Our target was a ParE toxin from Chitinophagaceae, the toxic partner in the type II toxin-antitoxin system parDE. The site was a largely helical surface, bordered by a strand and loops, where hydrophobic and polar side chains lay side by side.

Here is the target sequence: MQINYTTDAFYALIQLVNYIESKNTQGAGLRWLSRFEKFLERKLKSASQIKLCNNIAFQQLNLRCIYFNEWIVAFSVYEDSVLIEALLHKSRISD

And here is the starting binder, 74 residues long: MSIAEIIRGIFEILERLARKAFSGEDIEDAEREALEDIEEILERALSPEEARRYFRVVREELEEFLEELRRRRR

Predicted complex (target, then binder):
Amino acid sequence: MQINYTTDAFYALIQLVNYIESKNTQGAGLRWLSRFEKFLERKLKSASQIKLCNNIAFQQLNLRCIYFNEWIVAFSVYEDSVLIEALLHKSRISD
Amino acid sequence: MSIAEIIRGIFEILERLARKAFSGEDIEDAEREALEDIEEILERALSPEEARRYFRVVREELEEFLEELRRRRR
């Protein structure tokens, strides 16, 4: 299963890593990123079995959601790959 | 190359740029070298089209990084 990122998701990820680095000791953001990557690899092995997001707009875009810590990862499933389309803090999303 | 490896490489380059900026090196030359190294990482890891799109995003983040460095120098 190949995991790809849209440019928006890539940007969000870089911004989040930079934010964590600025708020913590050097290397904290990169350690978070390592944990995030391992989480994605584990959870997205069964990506096609994961439900659509609860958020209506994401459902209409046919996006599925998983949660890592405080973060929502919205993605699409393709035949042999997954496309990460958004990464947002759970407080930024409502019904 | 995974997305985590790409981002790690970018941040290592940014850390080197910051050290050069505070050691008195020519910051414009250091910035150009950093962008070239970042572009090389992206081109090695991604298709040409993806590398161009990601590079644009990284350039925007680098500009914010440099503005912060300049602010701290006063």
């Amino acid at each position: 299963m190949q995991i790809n990122y849209t440019t928006d998701a890539f940007y969000a990820l870089i911004q989040l890593v930079n934010y964590i680095e600025s708020k913590n000791t050097q290397g904290a953001g990169l350690r978070w990123l390592s944990r995030f990557e391992k989480f994605l690899e584990r959870k997205l092995k069964s990506a096609s079995q994961i439900k659509l997001c609860n958020n209506i707009a994401f459902q209409q875009l046919n996006l599925r959601c998983i949660y890592f810590n405080e973060w929502i990862v919205a993605f699409s499933v393709y035949e042999d790959s997954v496309l990460i389309e958004a990464l947002l803090h759970k407080s930024r999303i409502s019904d | 190359m995974s997305i985590a490896e790409i981002i790690r490489g970018i941040f290592e380059i940014l850390e080197r740029l910051a050290r050069k900026a505070f050691s008195g090196e020519d910051i414009e030359d250091a910035e150009r070298e950093a962008l070239e190294d970042i572009e090389e990482i992206l081109e090695r890891a991604l298709s040409p089209e993806e590398a161009r799109r990601y590079f644009r995003v990284v350039r925007e983040e680098l500009e914010e990084f440099l503005e912060e460095l300049r602010r701290r120098r006063r």

Every structure and binding effect you will hear about was computed, not measured. Each design was compared with the best so far, the working design. At first that was the starting binder, which had no reliably modelled position on the target.

The first design changed I to K at position 3 and F to Y at position 11, and predicted affinity stood below that of the working design. Both mutations made the binder's first helix more polar, but neither version docked convincingly, so no contacts explained the drop.

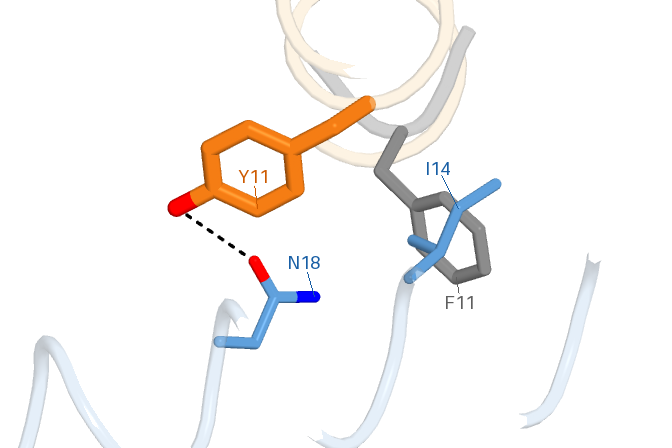
F to Y at position 11 near target I14 and N18, with the old binder laid onto the new pose, the old side chain gray, the new one orange and target residues blue. Throughout, dashed lines are the polar contacts of just the one model drawn; the discussion ignores those that don't recur across predictions.

With F to D at position 11, what we got was a decline in predicted binding. An oily ring had become a short, charged group, which is costly to bury, although the placement was too uncertain to confirm that explanation.

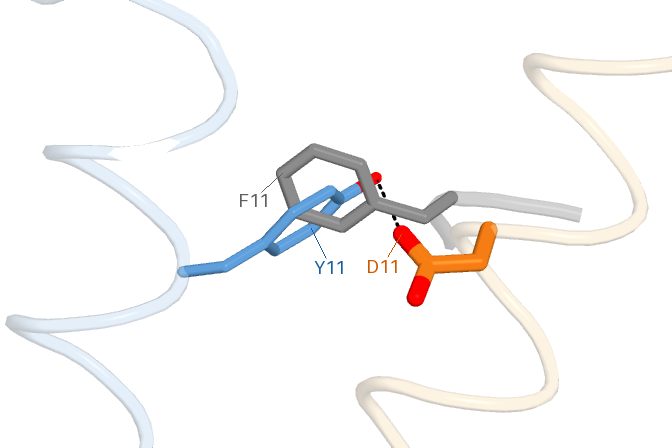
F to D at position 11 near target Y11, with the old binder laid onto the new pose.

Together, F to H at position 11 and V to L at position 58, in the third helix, rendered the binder less sticky in the model. Again there was no dependable pose. Every replacement for binder F11 had been more polar, suggesting a need for a hydrophobic side chain, though only aspartate was tested alone.

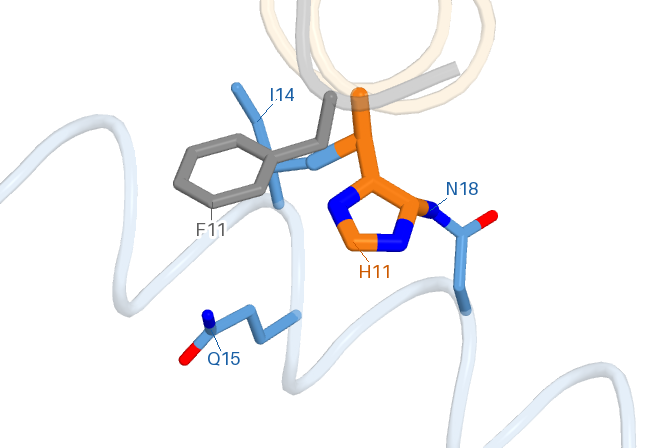
F to H at position 11 near target I14, Q15 and N18, with the old binder laid onto the new pose.

Following R to L at position 8 and R to N at position 53, predicted affinity was roughly maintained. Removing these positive charges from the first and third helices left the binder's placement unresolved.

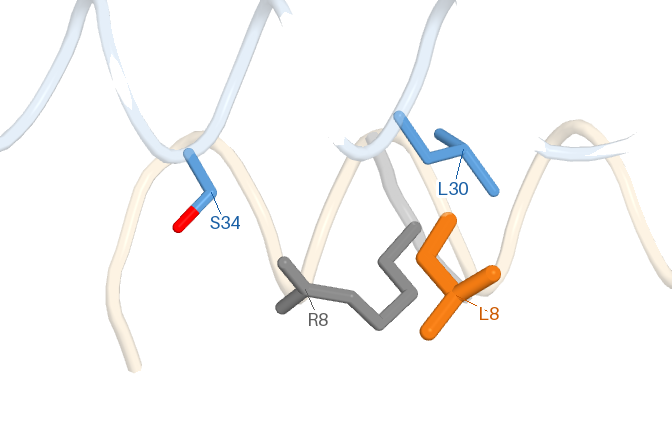
R to L at position 8, with target L30 and S34.

In the design with E to D at position 64, the binder's modelled hold was essentially unchanged. This shortened a third-helix side chain while keeping its charge, and the docking stayed uncertain.

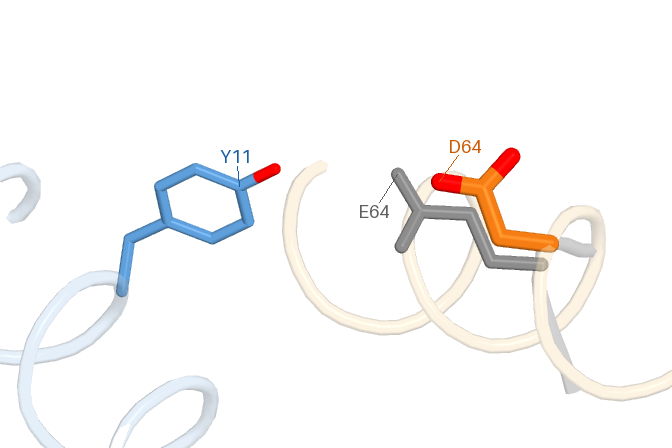
E to D at position 64, with target Y11.

Introduced into the working design, E to A at position 64 produced almost no net change in predicted binding. Neither length nor charge seemed to matter much there, at least in a binder with no settled pose.

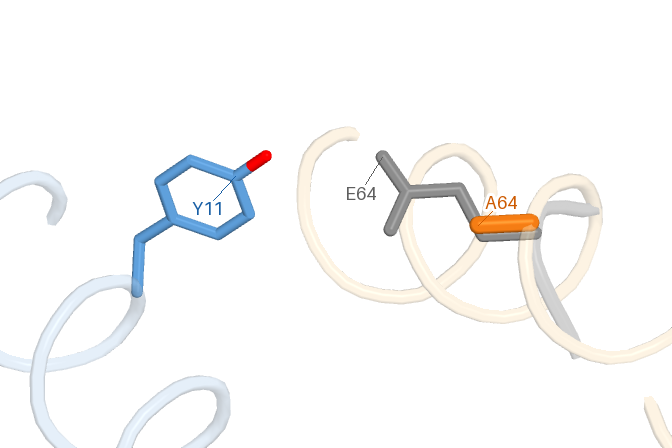
E to A at position 64, with target Y11.

After I to L at position 3 and Y to L at position 54, computed affinity fell short of the working design's. One mutation moved a branch point and the other removed an aromatic ring. With no trustworthy contacts, we could blame neither, and the starting binder remained the working design.

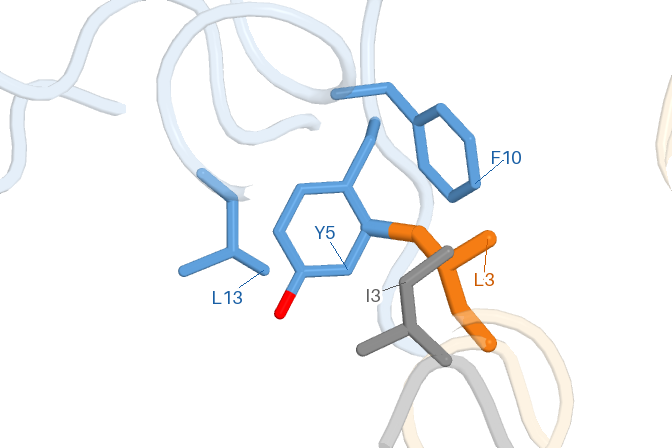
I to L at position 3, with target Y5, F10 and L13.

Combining R to S at position 8 with Y to W at position 54 brought an improvement in predicted binding, and a credible pose emerged. Binder W54 rested against target Y5, T7 and F10, while binder S8 only grazed target L30. Tryptophan's broad ring plausibly suited that aromatic patch, but serine may have helped too by removing bulk and charge. Both were carried forward.

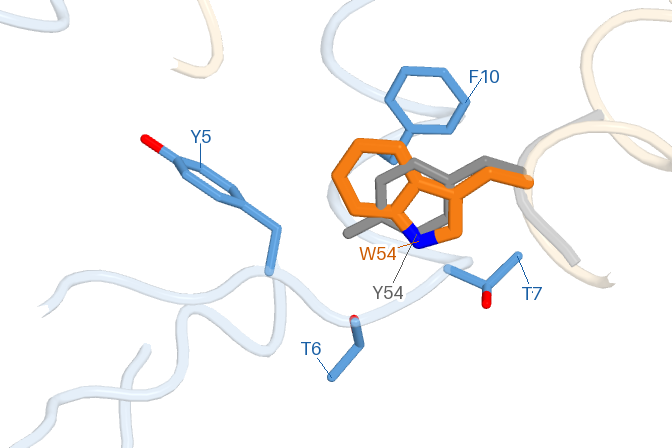
Y to W at position 54, with target Y5, T6, T7 and F10.

The pairing of A to G at position 4 with I to A at position 10 made the binder far less sticky in the model. Binder A4 had leaned on target L33, and binder I10 had brushed target F10. Now the pose was no longer reliable. Both mutations removed hydrophobic surface, and glycine also tends to loosen helices, so either could have been responsible.

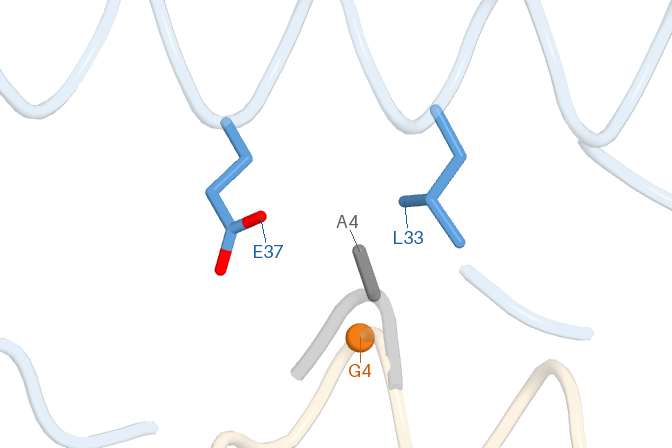
A to G at position 4 near target L33 and E37, with the variant laid onto the earlier design's pose.

Following I to V at position 3 and E to A at position 61, predicted affinity decreased sharply. Binder I3 had nestled against target Y5 and F10, and binder E61 against target Y11. The shorter side chains perhaps left gaps, but the docking became too doubtful to say where.

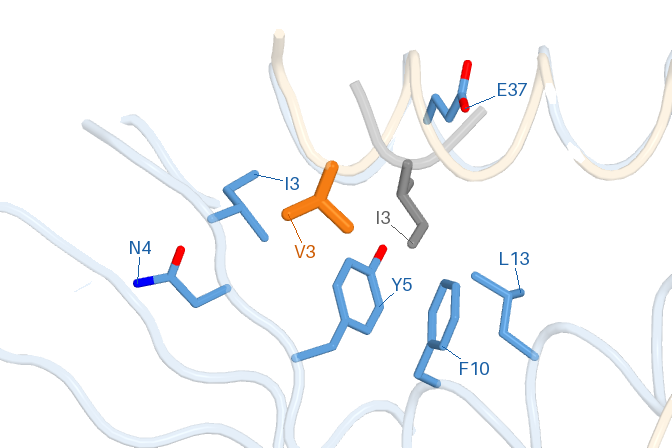
I to V at position 3, with target I3, N4, Y5, F10, L13 and E37.

In the design with R to E at position 16 and E to H at position 61, the predicted hold was much stronger. Binder residue 16 made no lasting target contact before or after. At position 61, glutamate had simply lain against target Y11, whereas histidine also hydrogen bonded to it, as suits a polar ring meeting a tyrosine. Binder I3 gained packing with target L13, and binder I10 with target F10 and I14. Histidine offered the more visible explanation, but the charge reversal could have contributed, and both entered the working design.

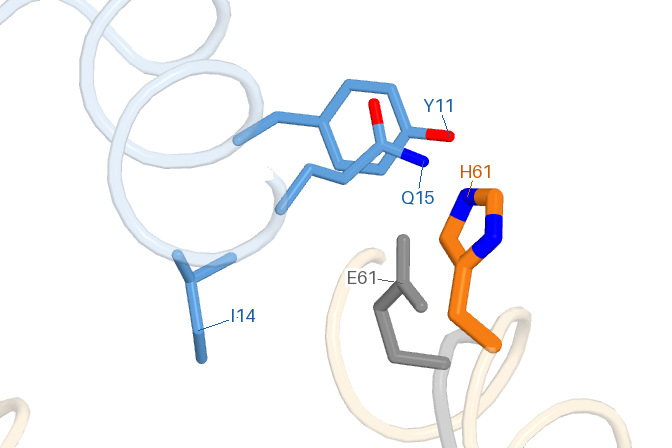
E to H at position 61, with target Y11, I14 and Q15.

On its own, R to E at position 53 produced a large gain in predicted binding. Arginine had already hydrogen bonded to target T7, and glutamate did so while also packing against it. Further away, binder F11 picked up target E21 and L30, and binder E15 reached target Q26. The shorter side chain may have let the whole binder sit more snugly. This became the working design.

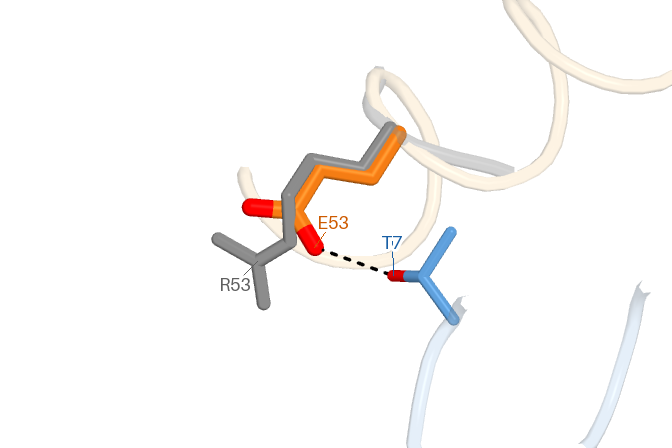
R to E at position 53, with target T7.

With E to N at position 15 and W to F at position 54, modelled affinity stood far below that of the working design. Binder E15 had touched target Q26, and binder W54 had covered target Y5, T7 and F10. The double mutant had no dependable placement, so its contacts could not apportion the loss.

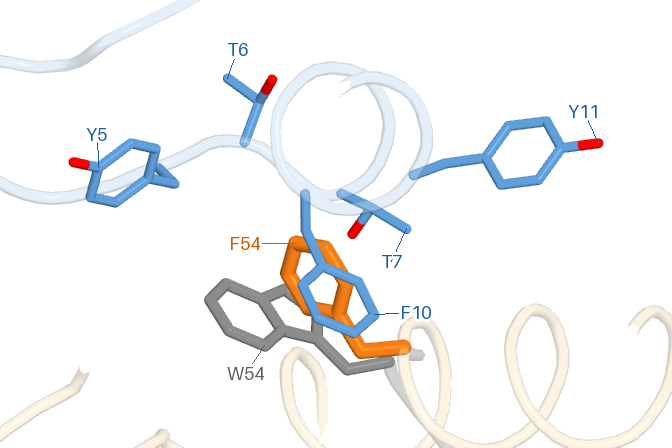
W to F at position 54 near target Y5, T6, T7, F10 and Y11, with the variant laid onto the earlier design's pose.

Taking W to F at position 54 alone, we got a steep decline in predicted binding. Phenylalanine still met target Y5, T7 and F10, and even T6. Elsewhere, however, binder F11 lost target L30, binder E15 lost target Q26, and binder F65 moved from target N18 to Y11. I would infer that the larger ring had helped set the binder's position across the site.

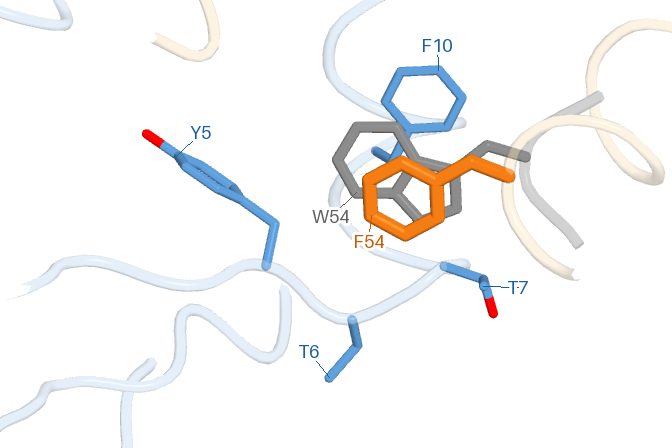
W to F at position 54, with target Y5, T6, T7 and F10.

By itself, E to N at position 15 left the binder less sticky in the model. Glutamate had sat near the like charge of target E21, so a neutral side chain might have looked attractive. Yet asparagine scarcely reached target Q26, binder I7 lost target I14, and binder R72 lost its salt bridge to target E21. Reach apparently mattered more than relieving repulsion.

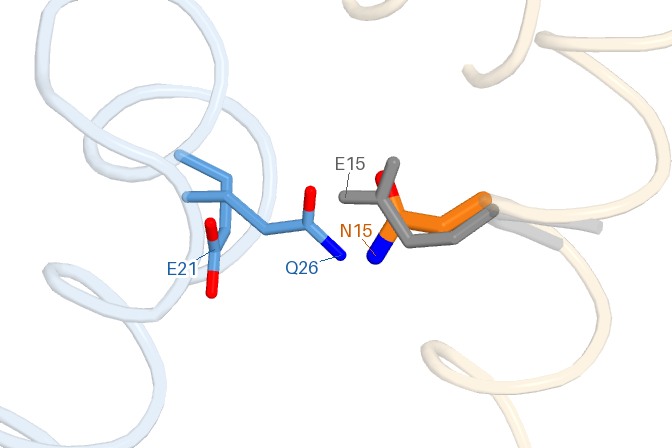
E to N at position 15, with target E21 and Q26.

Following I to T at position 7, predicted affinity decreased greatly. Binder I7 had been tucked among target F10, L13, I14 and L33, and with threonine no convincing pose remained. A smaller side chain bearing a hydroxyl was probably a poor match for that greasy pocket.

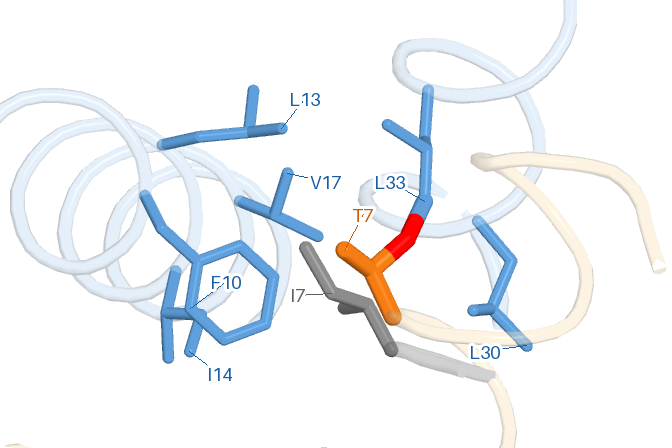
I to T at position 7, with target F10, L13, I14, V17, L30 and L33.

The best design overall therefore carried R to S at position 8, R to E at position 16, R to E at position 53, Y to W at position 54 and E to H at position 61. It had a confidently modelled interface and far better predicted binding than the start.

Here is its sequence: MSIAEIISGIFEILEELARKAFSGEDIEDAEREALEDIEEILERALSPEEAREWFRVVREHLEEFLEELRRRRR

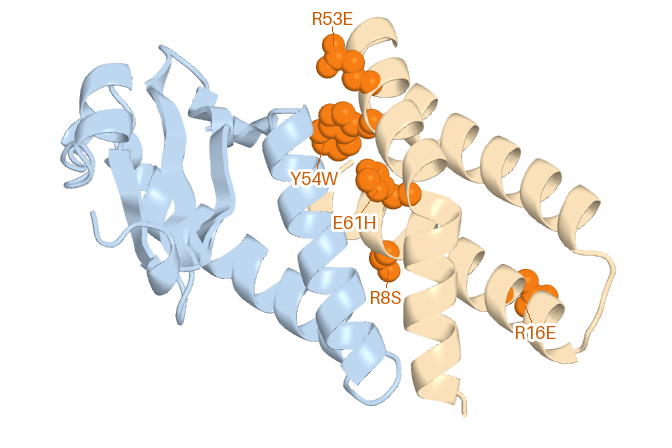
The final complex, with the target pale blue, the binder pale orange and the side chains that differ from the start as orange spheres.

So what did this target want? The predictions favored a hydrophobic face on the binder's first helix, with I7 among target F10, L13, I14 and L33, and binder F11 spanning target I14, V17, N18, E21 and L30. Binder I3, A4 and I10 extended that face, though they were only mutated in pairs. On the third helix, the predictions favored tryptophan at position 54 against target Y5, T7 and F10, and glutamate at position 53 to bond with and pack against target T7. Histidine at position 61 appeared to suit target Y11, although it was never tested alone. At the edge, they favored keeping binder E15 long enough to reach target Q26, while binder R72, never mutated, paired with target E21. The things to avoid, by these predictions, were shrinking the hydrophobic side chains or making them polar, trading the tryptophan for a smaller ring, and removing a like charge at the expense of packing.